User: What is the target, and how does the starting design sit on it?

Model: The target is an MmcQ/YjbR family DNA-binding protein from Chryseobacterium sp., and the binder is a nanobody. All structures and binding changes here are computational predictions, not observations.

User: These are the sequences, each numbered sequentially rather than by an antibody scheme.

Target: MYEFIQKCCLAGKGVEEDYKREWDAVRYLIGGKMFALVGNYKDGRAILSLKHSPEYGIEIKERYPDIIPGYYLNKTHWSSIFIDGNVPESVVKEMISQSYDLVLKSLSKTVQREIMGV

Starting nanobody: QVQLVESGGGLVQPGRSLRLSCAASGYTVGDVLMAWYRQAPGKQRELVASIDPIGITRYADSVKGRFTISRDNGKNTVYLQMNSLKPEDTAVYYCNVVFEDYWGQGTQVTVSS

Here is the predicted structure of the unmutated complex.
Amino acid sequence: MYEFIQKCCLAGKGVEEDYKREWDAVRYLIGGKMFALVGNYKDGRAILSLKHSPEYGIEIKERYPDIIPGYYLNKTHWSSIFIDGNVPESVVKEMISQSYDLVLKSLSKTVQREIMGV
Amino acid sequence: QVQLVESGGGLVQPGRSLRLSCAASGYTVGDVLMAWYRQAPGKQRELVASIDPIGITRYADSVKGRFTISRDNGKNTVYLQMNSLKPEDTAVYYCNVVFEDYWGQGTQVTVSS
């Protein structure tokens, strides 16, 4: 559900939301770097794309048919979740949190401190 | 680290052709949504063409039928073939990894007589 996804994405500190009009897509960013993308699959179905480790990506796609390799993005580190699919909300929340943490940790230490308010 | 390097711009007469290249590193061009944008002086950046991971292409109406986006996965390079150039095509052309906001420095295309 879109509202649940938005809530989970915006719960992270320093998150910015923007709308890519040309693509009918919503991005969630920290420090100018995207950690979540709500967009459209080639058939028009809504997808949530999230960053992960290569190992997690392999495991999670084996467990959930509604999680596919990242559609518009690097397939090793990104996966796409069909929003109308059967992936439990607890799994979606975990994947959002993991993606946020990975992107946060990839920022310079100065930017991380600015985001976290220290 | 992602780098995008555009080349192939220049000054040409109306009706001529140019081929732009975007050499990428840090992403495999066949795995991501790649685009060409352009920006004319005093105007906002606009989408020109895109190519997705399965090869589906999209074009702005103003360039449809004249421009062709393609890629060479062996060279990790995206191309924009620009035919029948018009003065209205004058702009800085940027290669872009669409959703992660990686941009090249741009290459100038000037179409004038």
């Amino acid at each position: 559900m879109y509202e649940f996804i938005q809530k989970c994405c915006l719960a992270g500190k320093g998150v910015e939301e923007d709308y890519k009009r040309e693509w009918d897509a919503v991005r969630y960013l920290i420090g100018g770097k995207m950690f979540a993308l709500v967009g459209n699959y080639k058939d028009g179905r809504a997808i949530l794309s999230l960053k992960h480790s290569p190992e997690y990506g392999i495991e999670i796609k084996e467990r959930y048919p509604d999680i596919i390799p990242g559609y518009y993005l690097n397939k090793t580190h990104w996966s796409s979740i069909f929003i109308d699919g059967n992936v439990p909300e607890s799994v979606v929340k975990e994947m959002i949190s993991q993606s946020y943490d990975l992107v946060l940790k990839s920022l310079s230490k100065t930017v991380q401190r600015e985001i976290m308010g220290v | 680290q992602v780098q995008l390097v555009e080349s192939g711009g220049g000054l040409v007469q109306p009706g001529r052709s140019l081929r732009l290249s975007c050499a990428a590193s840090g992403y495999t061009v066949g795995d991501v949504l790649m685009a060409w944008y352009r920006q004319a002086p005093g105007k906002q950046r606009e989408l020109v063409a895109s190519i997705d991971p399965i090869g589906i292409t999209r074009y702005a109406d103003s360039v449809k039928g004249r421009f062709t986006i393609s890629r060479d996965n062996g060279k990790n390079t995206v191309y924009l073939q620009m035919n029948s150039l018009k003065p209205e095509d004058t702009a800085v052309y940027y290669c872009n990894v669409v959703f992660e906001d990686y941009w090249g420095q741009g290459t100038q295309v000037t179409v004038s007589s």

Model: In the nanobody's CDR3, F99 nestles among target W23, A25, M34, L37 and Y72, while D101 forms a salt bridge with target R27. CDR1 lies along target Y72 to K75, and CDR2 reaches target E22, K42, Y71 and Y72. This design is the first baseline, and only a mutant that ranks better replaces it.

User: What does V98I+E100D do? In CDR3, V98 rests on target W23 and E100 on target L73.

Model: It ranks far worse, and no reliable pose emerges. Both substitutions are conservative, and either could be responsible.

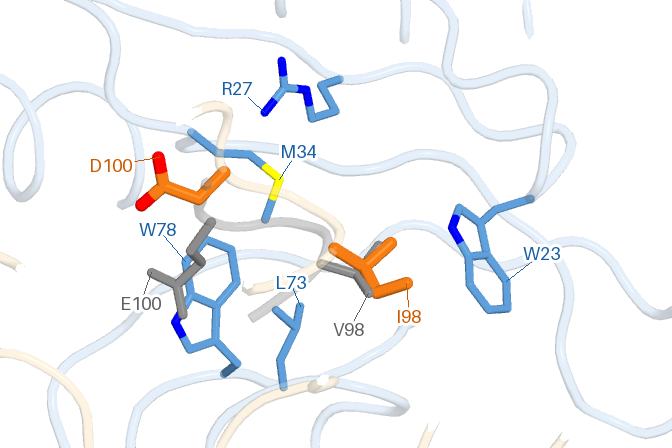
V98I+E100D near target W23, L73 and W78, with old side chains gray, new ones orange and target residues blue. In every panel, a dashed line is a polar contact in that particular model; the discussion ignores those that don't recur across predictions.

User: And D31L? This CDR1 aspartate lies against target K75 and hydrogen-bonds to its partner through the backbone.

Model: The mutant underperforms in silico. Leucine only grazes target L73 and K75, and the hydrogen bond is gone. An acid probably suits the neighboring lysine better.

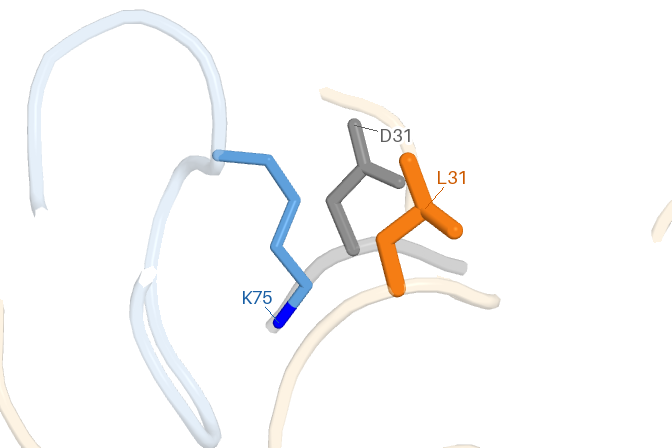
D31L beside target K75.

User: What about Y27G+D101E? Binder Y27 touches target N74, and D101 pairs with target R27.

Model: The ranking is essentially unchanged, so the baseline stays. Glycine makes no lasting contact. E101 bridges to both target K20 and R27 but nears the like-charged D18, so gains and losses may cancel.

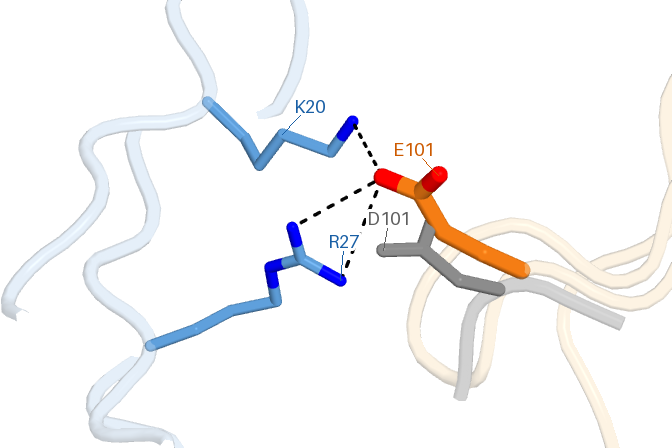
D101E with target K20 and R27.

User: How does V32I+D52N fare? V32 in CDR1 contacts target Y72 and L73, and D52 in CDR2 hydrogen-bonds to target Y71.

Model: It is far inferior by the score. Without a dependable pose, the effects of added bulk and lost charge cannot be separated.

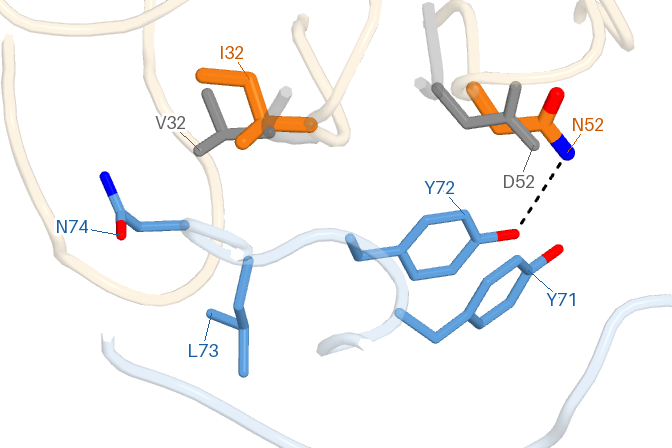
V32I+D52N near target Y71, Y72 and L73.

User: What happens with I54E+I56R in CDR2? I54 leans on target K42, and I56 has no stable partner.

Model: The pair is predicted to boost binding and becomes the baseline. E54 still meets target K42 and adds a hydrogen bond to Y71, while R56 bonds to the K42 backbone. Polar side chains seem to suit this edge, though neither mutation can be credited alone.

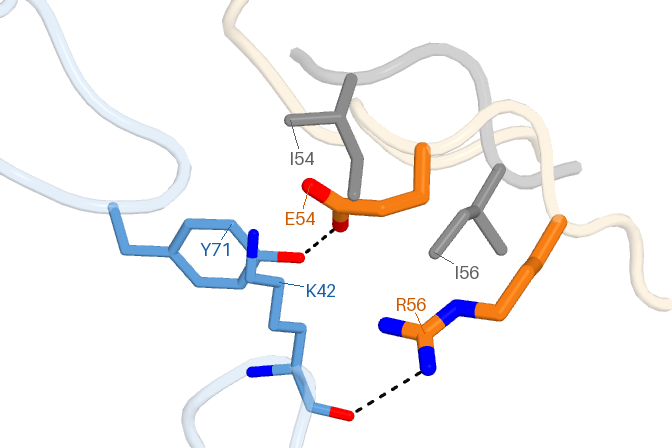
I54E+I56R with target K42 and Y71.

User: And R56K+F99I? R56 holds that backbone bond, and F99 fills the pocket around target M34 and L37.

Model: This mutant ranks much worse. K56 loses steady contact, and I99 no longer reaches target A25. Lysine offers fewer hydrogen-bonding options and isoleucine less surface, so both may contribute.

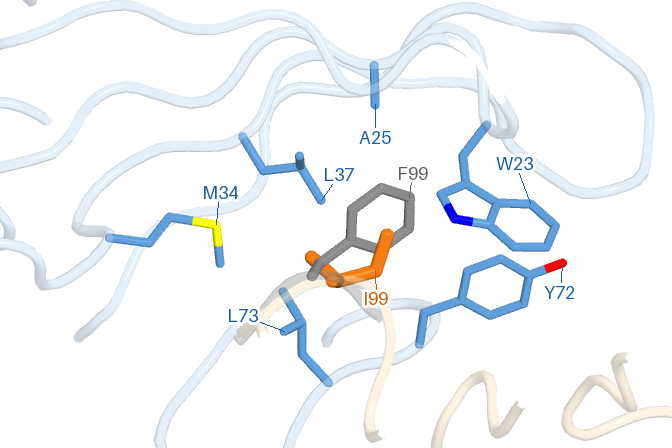
F99I among target W23, A25, M34, L37 and Y72.

User: What does R58L do? This CDR2 arginine touches target E22 and W23 and bonds to the E22 backbone.

Model: It outperforms the baseline in silico and is carried forward. Leucine keeps both contacts without the bond. Binder S50 now hydrogen-bonds to target W23, and F99 packs against target R27. The smaller side chain may let its neighbors settle closer.

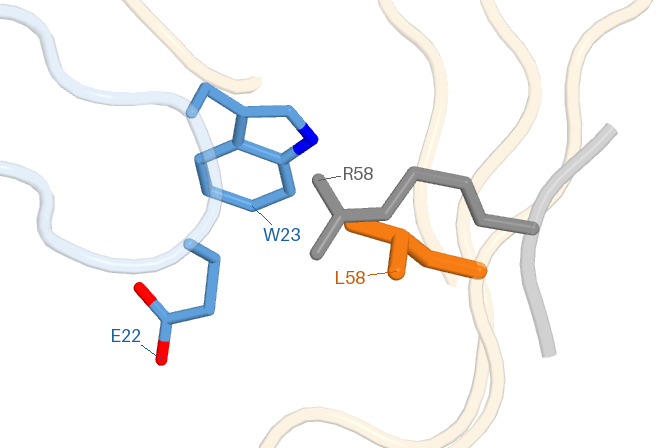
R58L beside target E22 and W23.

User: How about Y27S+E100R? Binder Y27 now just brushes target N74, while E100 lies on target L73 and W78.

Model: Predicted binding diminishes sharply. Neither new residue holds a contact, and binder D31 and S50 lose hydrogen bonds. The charge reversal is a plausible cause, but it is not isolated.

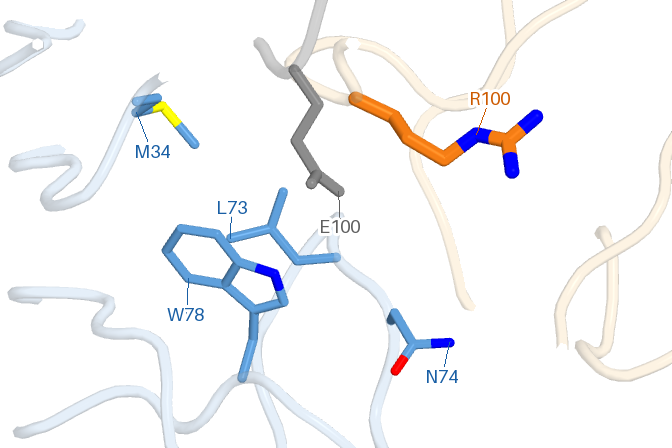
E100R near target L73 and W78.

User: And L58I+F99L? L58 touches target E22 and W23, and F99's pocket now includes target K20 and R27.

Model: The mutant is inferior by the score. I58 keeps the same partners, but L99 stops packing against target K20, W23, A25 and R27. That suggests leucine underfills the pocket, though I58 may also matter.

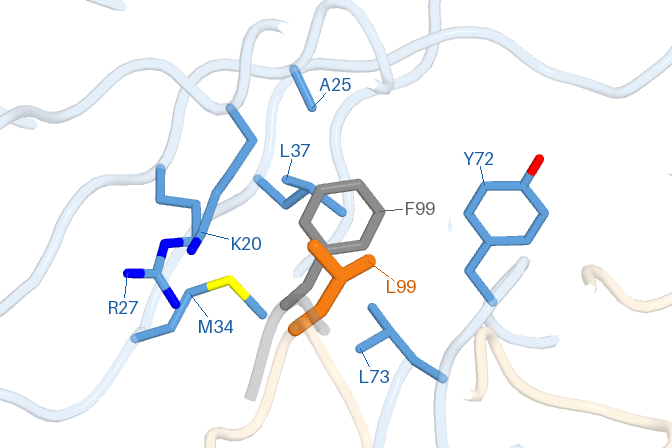
F99L among target K20, A25, R27, M34, L37 and Y72.

User: What about D52H? In this baseline, D52 only skims target Y72.

Model: It ranks worse. Histidine stays against target Y72 and hydrogen-bonds to it, but binder S50 loses target W23 and R56 loses its bond to target K42. The ring probably gains its contact at its neighbors' expense.

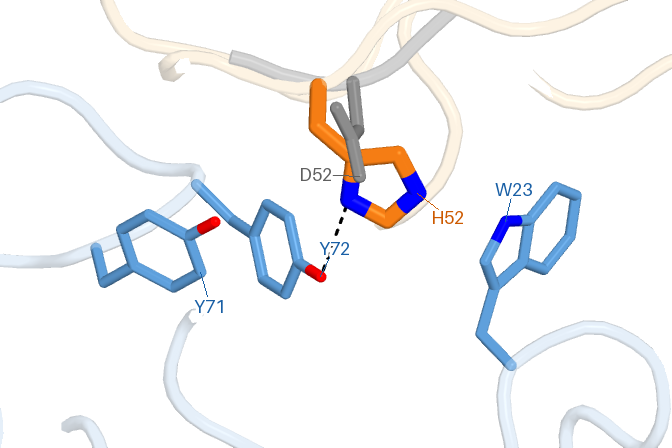
D52H near target W23, Y71 and Y72.

User: What does S50I do? This CDR2 serine touches target W23 and hydrogen-bonds to it.

Model: It underperforms by a wide margin in silico. Isoleucine still touches target W23 but cannot form the bond, and framework L47 loses that tryptophan too. The small hydroxyl side chain appears important.

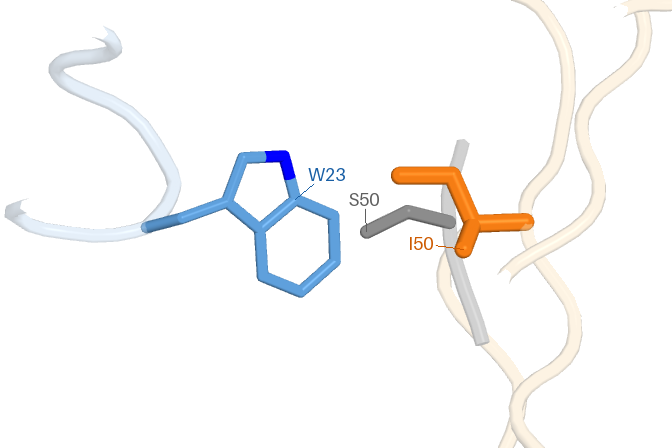
S50I beside target W23.

User: And Y27Q+V32S? Binder Y27 grazes target N74, and V32 rests on target Y72 and L73.

Model: It is superior by the score and becomes the baseline. Both new residues make only faint contact with target Y72, and binder D31 loses a backbone bond to it. The contacts do not explain the gain.

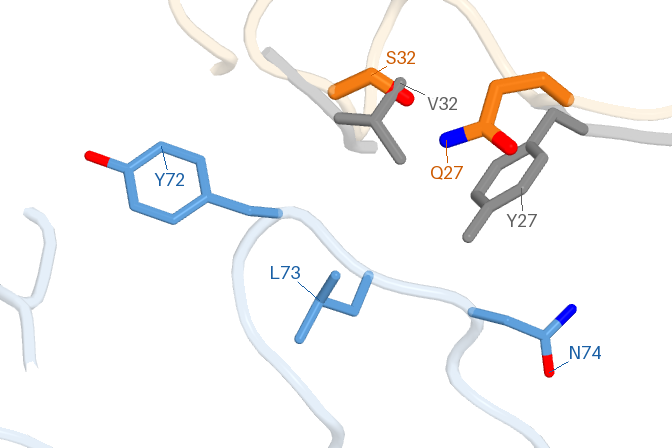
Y27Q+V32S near target Y72, L73 and N74.

User: How does S50R+F99H fare? S50 bonds to target W23, and F99 occupies its pocket.

Model: It ranks far worse and yields no trustworthy pose. A long, charged residue at 50 or a polar ring in a largely hydrophobic pocket could each be disruptive.

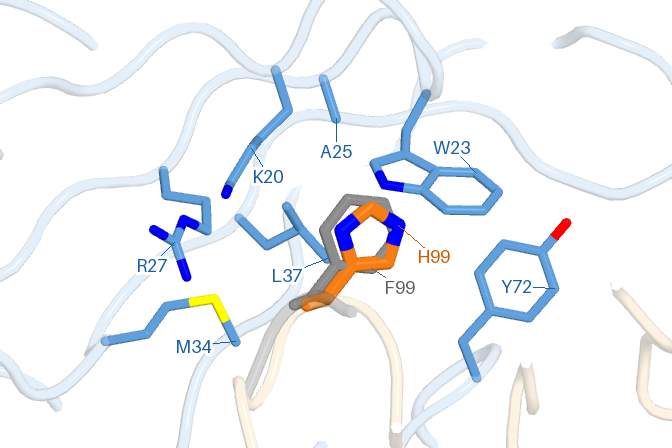
F99H among target W23, M34, L37 and Y72.

User: What about D31E+F99I? D31 contacts target K75, and F99 spans target K20, A25, R27, M34, L37 and Y72.

Model: The pair is predicted to diminish binding greatly. E31 keeps target K75, whereas I99 packs against only M34, L37 and Y72. Losing the phenyl ring looks like the main cost.

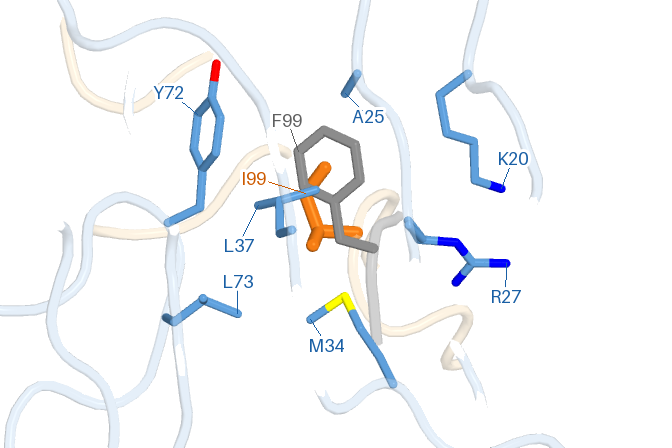
F99I among target A25, R27, M34, L37 and Y72.

User: And S50F, at the serine bonded to target W23?

Model: It underperforms in silico. The ring meets target W23 without a hydrogen bond, and binder L47 and L58 lose contacts. Isoleucine is smaller yet costs more, so size alone is not the explanation. Both lack the hydroxyl.

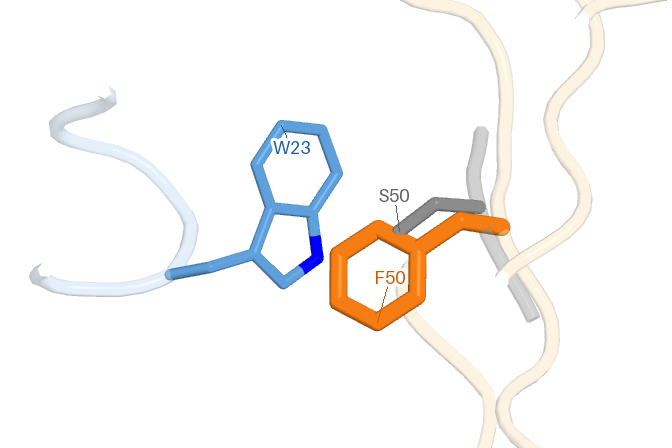
S50F beside target W23.

User: What happens with Q27Y+L33F in CDR1? Q27 skims target Y72, and L33 sits against target W23 and Y72.

Model: It is markedly inferior by the score. Binder Y27 makes only glancing contacts. F33 keeps leucine's partners, but binder S50 loses its bond to target W23. Crowding is plausible, though the reversion at 27 may contribute.

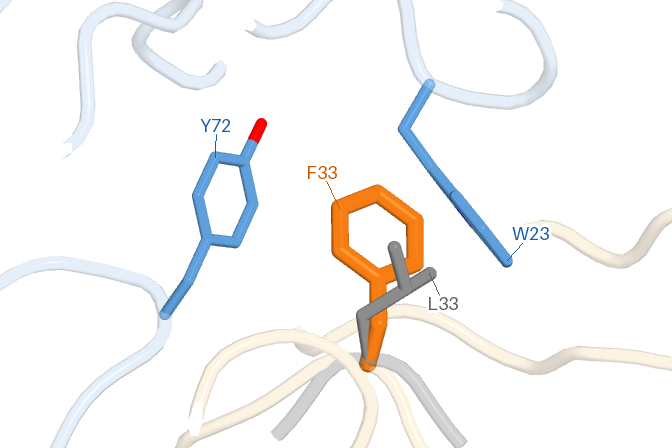
L33F with target W23 and Y72.

User: What does D31E do alone, where D31 touches target K75?

Model: It ranks about level and is not kept. Glutamate preserves the contact and the charge. This supports F99I as the main liability in D31E+F99I.

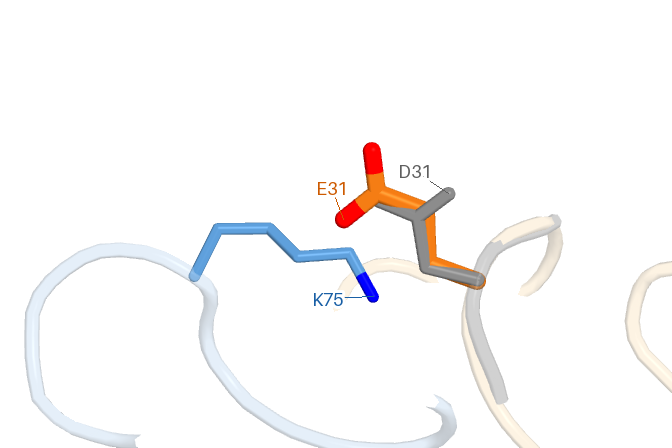
D31E beside target K75.

User: And D31Y+P53I? D31 meets target K75, and P53 in CDR2 lies against target Y71 and Y72.

Model: Binding is predicted to diminish steeply. Both new residues keep the same partners, so the contacts offer no explanation. The lost charge or the lost proline rigidity could matter.

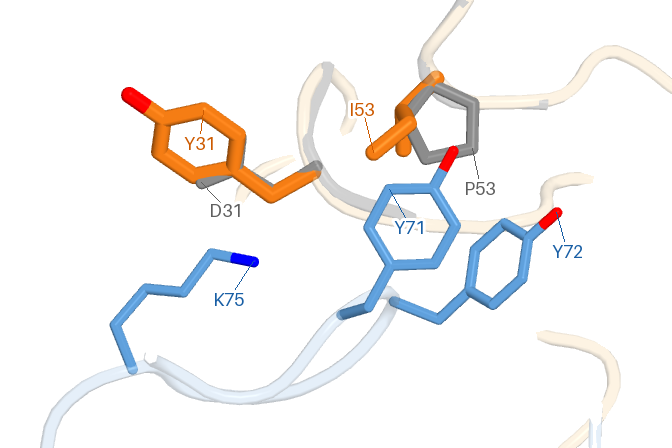
D31Y+P53I with target Y71, Y72 and K75.

User: How about D31Y+E54Y? D31 touches target K75, while E54 touches target K42 and bonds to Y71.

Model: It ranks far worse. Y31 spreads over target L73, N74 and K75, and Y54 meets K42 and Y71 without the hydrogen bond. Each mutation removes an acid beside a target lysine, which may outweigh the extra packing.

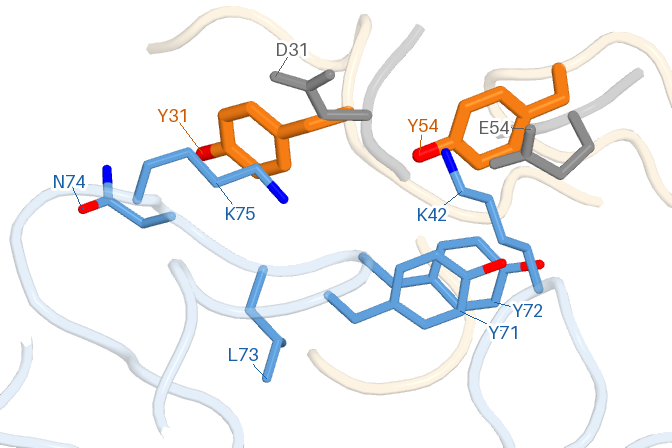
D31Y+E54Y with target K42, Y71, L73, N74 and K75.

User: Which design is best overall?

Model: The one carrying Y27Q+V32S+I54E+I56R+R58L. It ranks far better than the start, and its interface is predicted with confidence.

Final nanobody: QVQLVESGGGLVQPGRSLRLSCAASGQTVGDSLMAWYRQAPGKQRELVASIDPEGRTLYADSVKGRFTISRDNGKNTVYLQMNSLKPEDTAVYYCNVVFEDYWGQGTQVTVSS

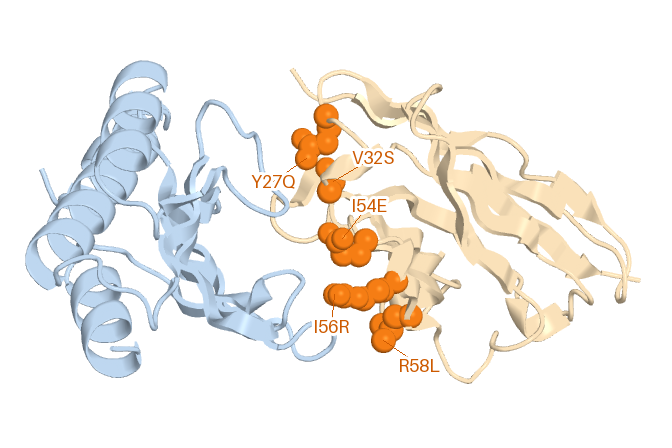
The final complex, with the target pale blue, the binder pale orange and side chains that differ from the start as orange spheres.

User: So what does this target want from a binder?

Model: The predictions favor phenylalanine at binder position 99, filling the pocket around target A25, M34, L37 and Y72, with an acid at 101 pairing with target R27. Around target E22 and W23, they favor a hydrogen-bonding serine at 50 and leucine over arginine at 58, alongside the hydrophobic L33, L47 and V98.

Near target K42 and Y71, they favor E54 and R56 together, with P53 on the tyrosines. Either acid suits position 31 beside target K75, and E100 stays against target L73. Q27 and S32 help as a pair despite little contact.

The predictions argue against hydrophobic replacements at 31 and 50, and against histidine at 52. Every mutant that changes F99, E100, L33 or P53 also ranks worse, although each carries a second mutation that may share the blame.